# Mutating a minibinder against a DUF479 domain-containing protein

The target is a DUF479 domain-containing protein from Oceanospirillales.

Target sequence: MNYLAHLALAGAQEKHRIGAFLGDFVKGPLRGEYDAGIEAGIRQHRAIDAHSDQDDQFTRCRLLLGKQHRRYSGIAIDILFDHLLARHWERFYAIDFNDFCERSYRELLAHKPLMPERARHFAERMQEHQILHSYYHRETLSLAINRTALRLREGDRLVALITPLETHYQALDREFLKLYPQLQSLASRLLFDPDQTEPG

Starting minibinder: MDSLFKKYKDSKLLLNIFKFVLFTAQELGIDDKDYKKAKKIVKKHGKKGNFKKIYKELNKVGEKSPKLRKALDRVFEDLEKRLQ

Here is the predicted structure of the unmutated complex.
């Protein structure tokens, strides 16, 4: 899953959302270097990605893109799923999509001092360029893929997936709609939030 | 390029496209001096909706800024493909 989905799957607690963001930047064992709620969010981020990688719906999406390069198809699907989440937002969440994005930027920027340098800079870029908002637009989906490809050793293989992604857009959308409620259920179980008791 | 700007009349979408150019240039490691120039161009003309002028002025900066040149090429070559 990518940035929007991880933030959304982290649920109602701000510290879980911060942890969900940090999951792309914090590597290795979690040893209490962060607040317990933040580390729970990091663990949930990691578990969501591990589950998605083994999921039948995710595998179907890889097959639709052509089973040539598992790593690159996974990256393309993750970017696509942030777009599809933004497009289907009201199906899954009561909070307004734009309000969710603005809250996310405020929360991430307020927590910059505890973040690794790479995470801090990316949070600033997310707000500056309105990255979460941009996922709504289908026209910018290929741009996000092209930008990501620039950092990859064989990025042309990722760019090549834009065509089958567009060809199979509706089938990929159907697989997303089956998968996302399962991810919501998994995320809730991993975070153990019974009636919003104190985070501990 | 005229057909691109005619097709994408939505000022929010066009502004987002230029923000993608700026972000792509940052990912490529653009020099801070060149980035500040590019950012000022987008901000100044984006407020007025002069998106064709943004494109022209960014290309001028790109003549002496390889990272901005590459970002512009990647973004607009992709968008031109999507029009076909």

All structures and binding outcomes described here come from computational prediction, not from measurement.

## Step 1: Y35R + L79F

Relative to the starting design, predicted binding deteriorates with Y35R + L79F. The binder's Y35, in helix 3, originally hydrogen-bonds to target E128 and H129, while L79, in helix 5, rests on target L143. The variant has no reliable modelled placement, so either the added charge or the bulkier ring could be responsible.

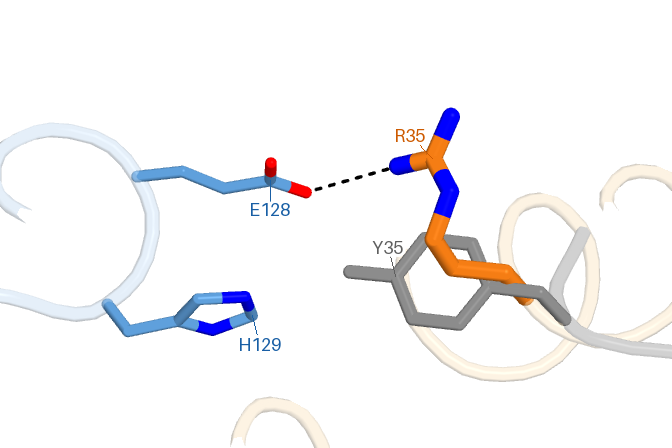
Y35R beside target E128 and H129, with the old side chain gray, the new one orange and target residues blue. These views use one predicted model apiece and draw its polar contacts as dashes; the text goes by what most predictions agree on, which may be fewer bonds.

## Step 2: L13Y + F20Y + L79M

Against the best design so far, still the starting one, L13Y + F20Y + L79M loses on predicted affinity. In binder helix 2, L13 touches target H137 and E139, and F20 lies against target S134, T140, L143, A144 and R147. L79 adjoins the same L143. A hydroxyl may be hard to fit into F20's close surroundings, but the complex is too uncertain to single out any mutation.

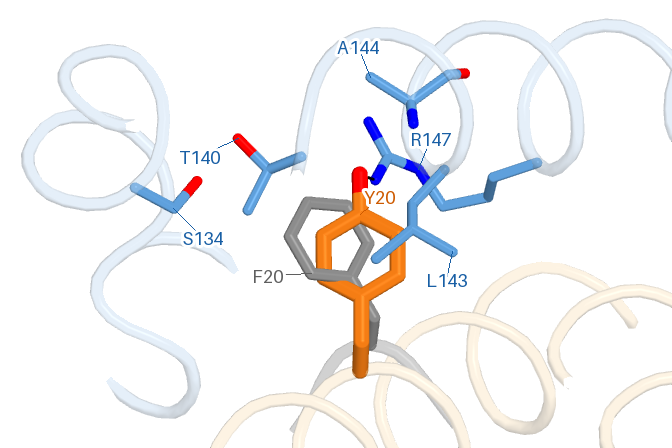
F20Y with target S134, T140, L143, A144 and R147.

## Step 3: F23V

Swapped into the best design so far, F23V leaves predicted binding about the same. The binder's F23, in helix 2, reaches target F122, R125, H129, I131 and R147. The shorter valine keeps only H129 and R147, so the aromatic ring appears dispensable. The design retains F23.

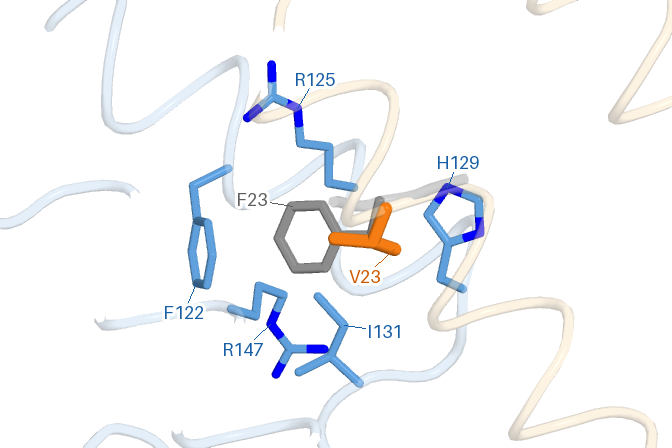
F23V with target F122, R125, H129, I131 and R147.

## Step 4: Y8F + E27Y + R82M

The predicted effect of Y8F + E27Y + R82M, judged against the best design so far, is a large reduction in binding. Before mutation, the binder's loop residue Y8 leans on target E139. E27 in helix 2 and R82 in helix 5 form salt bridges with target R125 and E166, respectively. Removing both charges may be costly, though no dependable structure emerges to show it.

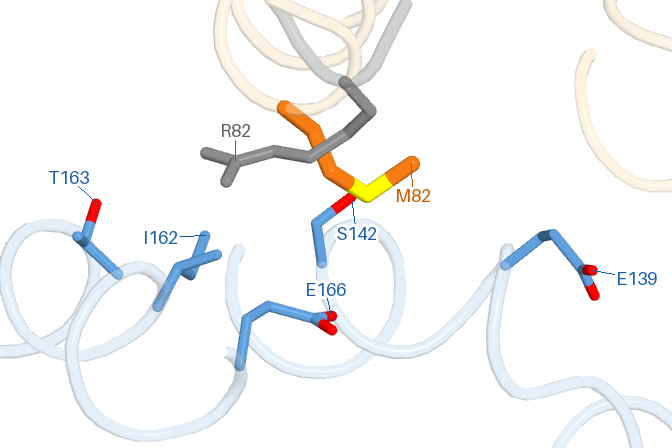
R82M with target E139, S142, I162, T163 and E166.

## Step 5: Q26E + R74I

Q26E + R74I is expected to make the binder superior to the best design so far. In binder helix 2, Q26's hydrogen bond to target H129 gives way to a salt bridge from E26 to target R125, which binder E27 relinquishes. In helix 5, R74 touched target L150, whereas I74 sits against N146.

Adding an acid and removing a base plausibly suits this arginine-rich target face, although their contributions cannot be separated. Both mutations are carried forward.

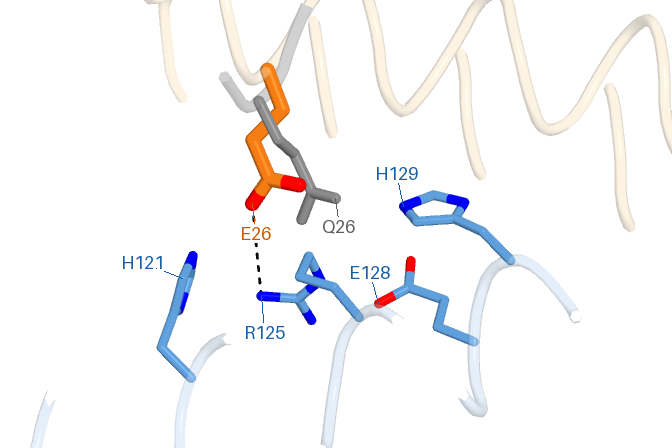
Q26E with target H121, R125, E128 and H129.

## Step 6: Y8L + L13Q

Y8L + L13Q underperforms the best design so far in predicted binding. Leucine in the binder's loop only grazes target E139, where Y8 was seated. Q13 keeps L13's contacts with target H137 and E139 and adds a hydrogen bond to E139, while binder F20 loses target R147. The new bond apparently does not offset the lost packing. The pair is dropped.

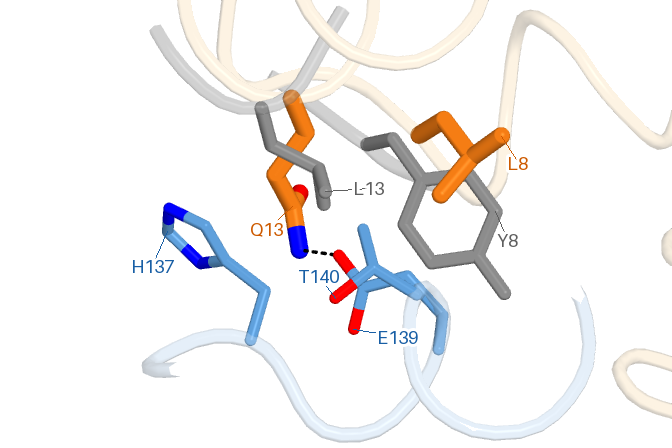
L13Q and Y8L with target H137, E139 and T140.

## Step 7: F23Y + E27W + R82L

With F23Y + E27W + R82L, predicted binding deteriorates sharply relative to the best design so far. In that design, binder E27 pairs with target R151, binder R82 with target E166, and F23 nestles among target R125, H129, I131 and R147. Lost charges or crowding along helix 2 could explain the result, but the variant cannot be placed with confidence.

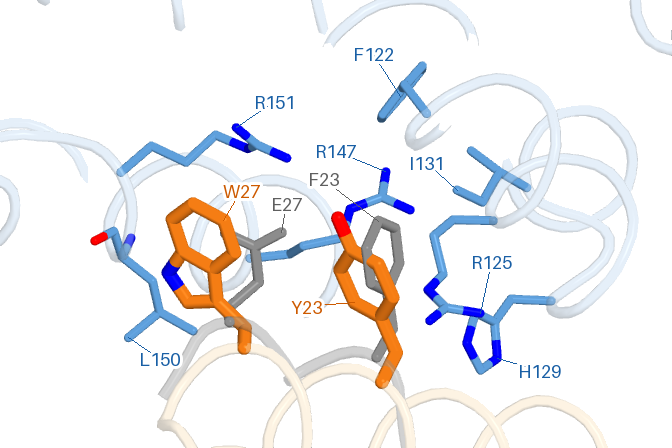
F23Y and E27W with target F122, R125, H129, I131, R147, L150 and R151.

## Step 8: V75P

Against the best design so far, V75P loses heavily on predicted affinity. The binder's V75 makes a hydrophobic contact with target L143 from within helix 5. Proline cannot donate a backbone hydrogen bond, so it probably distorts that helix. No convincing complex is predicted.

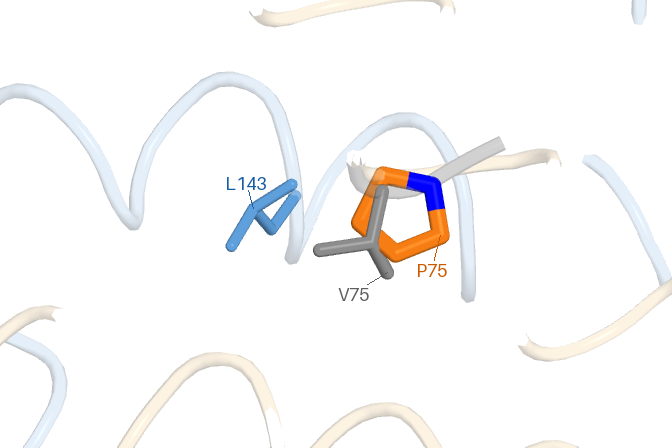
V75P beside target L143.

## Step 9: D10Y + I17Y + D78I

Introduced into the best design so far, D10Y + I17Y + D78I severely impairs predicted binding. The binder's loop residue D10 and helix 2 residue I17 only brush target H137 and L143, respectively. D78, in helix 5, hydrogen-bonds to target S142 and N146, which isoleucine cannot do. The tyrosines also add bulk, and without a trustworthy structure the cause stays open.

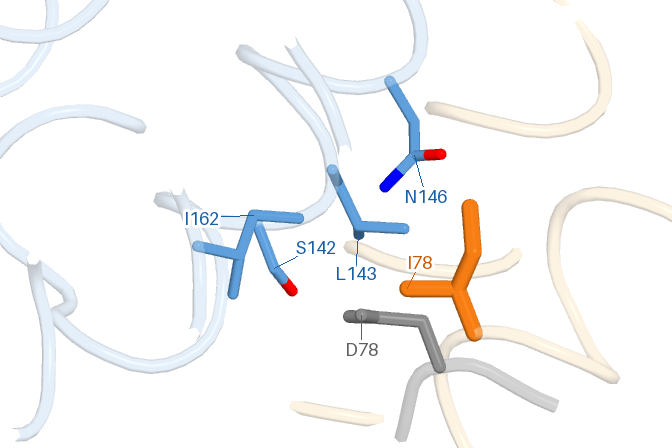
D78I with target S142, L143, N146 and I162.

## Step 10: D10N + L22W + Y35E

Judged against the best design so far, D10N + L22W + Y35E brings a large predicted reduction in binding. Binder N10 loses D10's faint contact with target H137, while W22, in helix 2, meets target H129 more fully than leucine did. Y35's hydrogen bond to target E128 is replaced by a clash of negative charges, and binder E26 also ends up near E128. Repulsion is a likely contributor.

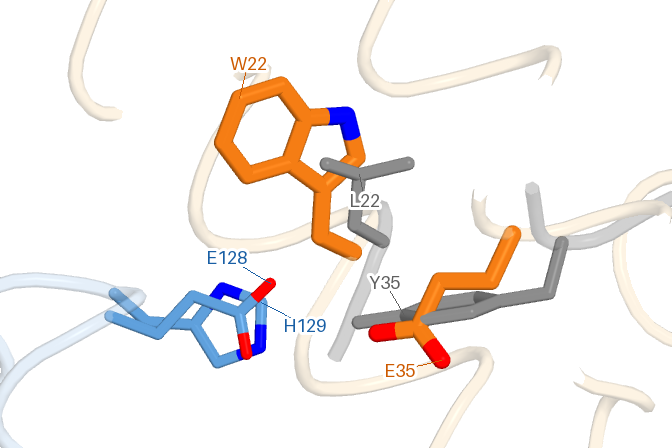
Y35E and L22W with target E128 and H129.

## Step 11: F23L

In predicted binding, F23L makes the binder far superior to the best design so far. Leucine keeps target R125, H129 and I131 but releases R147. Nearby, binder N16 and E26 gain hydrogen bonds to target T140 and H121, and binder L22 settles on H129. Meanwhile, binder F20 loses target S134 and R147, and Y35 loses its bond to target E128.

Leucine may let helix 2 seat better than the rigid ring does, while reaching further than valine, which only tied in an earlier background. F23L is carried forward.

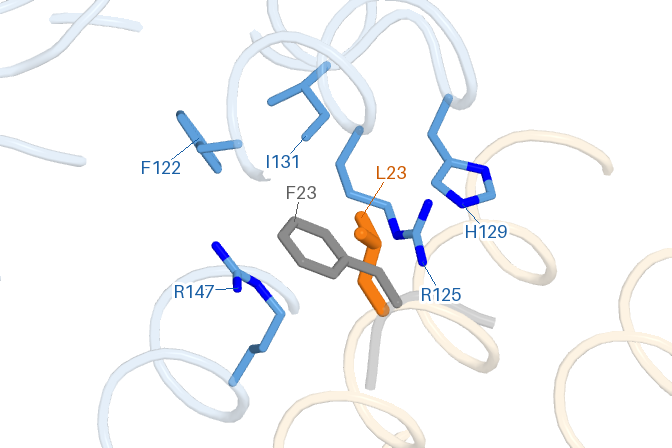
F23L with target F122, R125, H129, I131 and R147.

## Step 12: T24D + V75W

T24D + V75W falls far short of the best design so far in predicted binding. The binder's T24, in helix 2, skims target R147 and L150, and V75 rests on target L143. Aspartate might be poorly accommodated beside L150, or tryptophan might be too large. The unresolved complex cannot distinguish these possibilities.

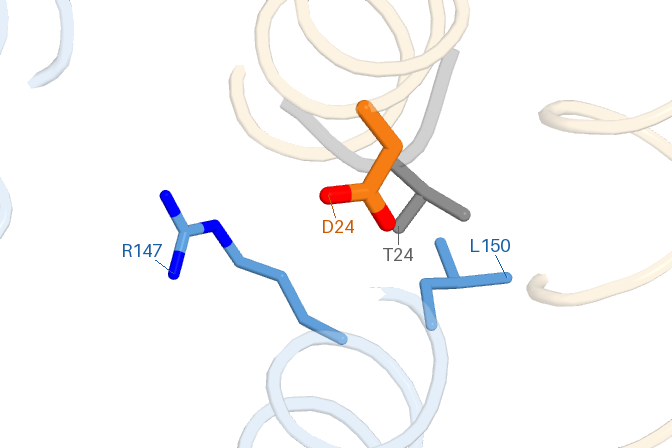
T24D beside target R147 and L150.

## Step 13: I74E

Relative to the best design so far, I74E weakens predicted binding. The binder's I74 lies against target N146, whereas glutamate makes only glancing contact with target L150. This site seems to prefer nonpolar packing, even with target arginines in the same helix. I74 stays.

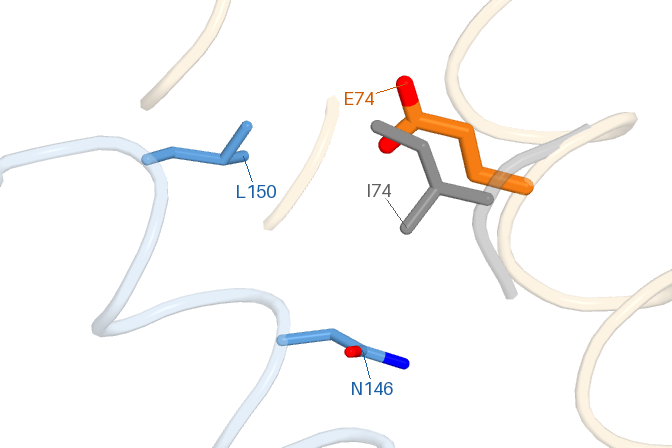
I74E beside target N146 and L150.

## Step 14: D78A

D78A roughly ties with the best design so far on predicted affinity. Alanine gives up binder D78's hydrogen bonds to target S142 and N146. Binder R82 now touches target E139 but also approaches the like-charged R138. The hydrogen bonds seem to add little net benefit, so their loss alone is unlikely to explain step 9. The design retains D78.

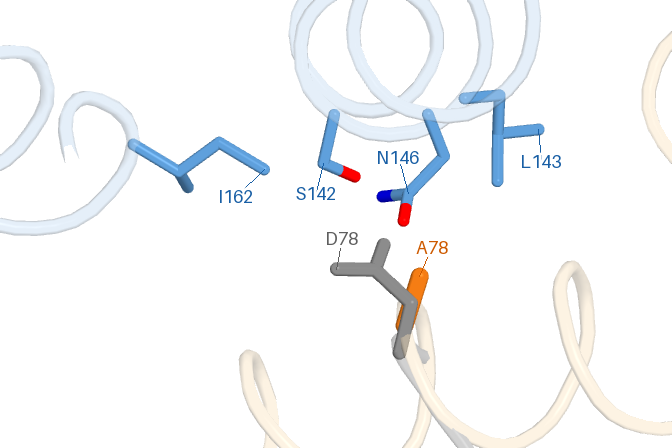
D78A with target S142, L143, N146 and I162.

## Step 15: L13I + N16V + K19A

Swapped into the best design so far, L13I + N16V + K19A boosts predicted binding. All three lie in binder helix 2. I13 still touches target H137 and E139, V16 keeps target S134 but loses the hydrogen bond to T140, and A19 stays against target H129.

Elsewhere, binder Y8 gains a hydrogen bond to target E139, F20 regains target R147, and Y35 again bonds to target E128. Compact nonpolar side chains may help the helix settle, though no single mutation can be credited. All three are carried forward.

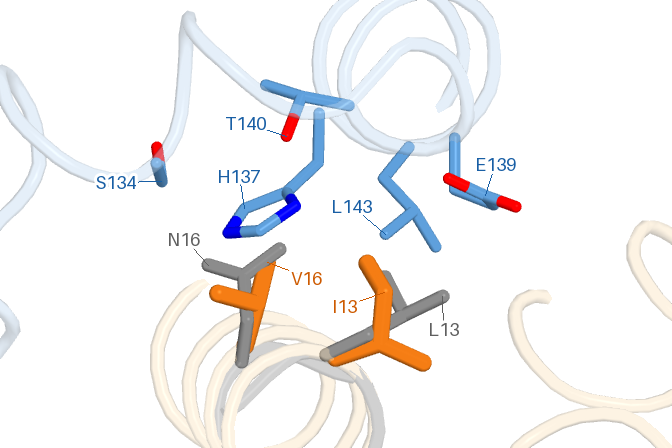
N16V and L13I with target S134, H137, E139, T140 and L143.

## Step 16: K12D

The predicted effect of K12D on binding, judged against the best design so far, is about neutral. In binder helix 2, lysine and aspartate alike only skirt target H137, which probably explains why reversing the charge matters little. K12 stays.

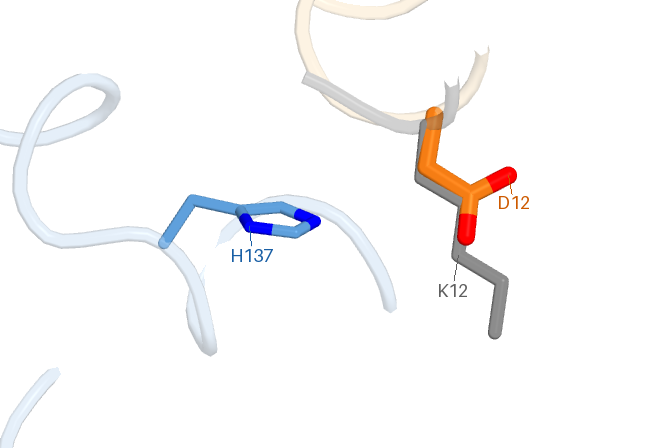
K12D beside target H137.

## Step 17: K52E + L72M

K52E + L72M is expected to leave the binder on par with the best design so far. Binder positions 52, in helix 4, and 72, in helix 5, have no lasting target contact before or after mutation, consistent with the unchanged outcome. Neither mutation is kept.

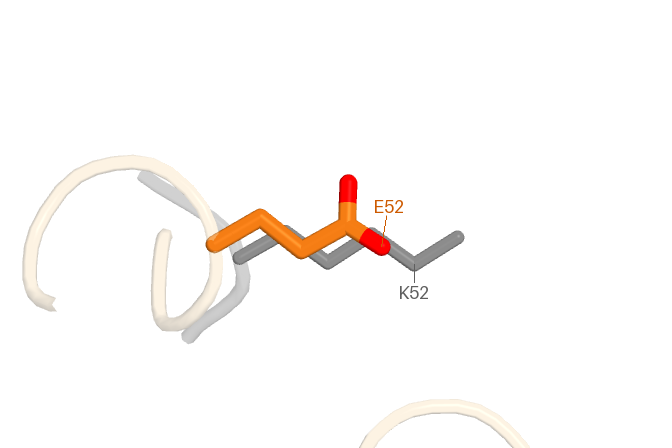
K52E, with no target residue close enough to be drawn.

## The final design

The overall best design comes from step 15 and carries L13I + N16V + K19A + F23L + Q26E + R74I. It is predicted to bind far better than the starting design, with a confidently modelled interface.

Final sequence: MDSLFKKYKDSKILLVIFAFVLLTAEELGIDDKDYKKAKKIVKKHGKKGNFKKIYKELNKVGEKSPKLRKALDIVFEDLEKRLQ

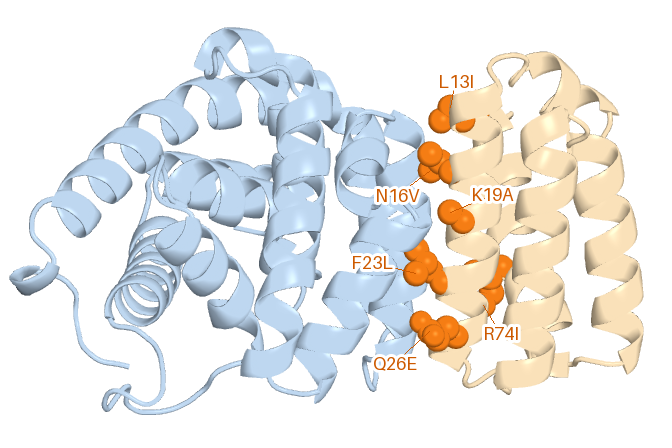
The whole final complex, with the target pale blue, the binder pale orange and the side chains that differ from the start as orange spheres.

## What this target wants from a binder

The predictions favor a nonpolar face on binder helix 2. F20 covers target T140, L143, A144 and R147, flanked by compact side chains at 13, 16 and 19. Leucine at 23, against target R125, H129, I131 and R147, is the clearest individual gain. On helix 5, they favor I74 against target N146 and L150, and V75 against L143.

Around this core, the favored design matches charges: binder E26 to target R125, E27 to R147 and R151, and K39 to E128. Binder Y8 and Y35 add packing and hydrogen bonds at target E139 and E128, respectively. Most of these preferences rest on contacts or combined mutations. Binder positions 12, 52, 72 and 78 tolerate at least some change.

The predictions argue against proline at binder position 75 and glutamate at 74. Less certainly, they disfavor an acid at 35 facing target E128, added aromatic bulk at the interface, and removing the charges at 27 and 82 together.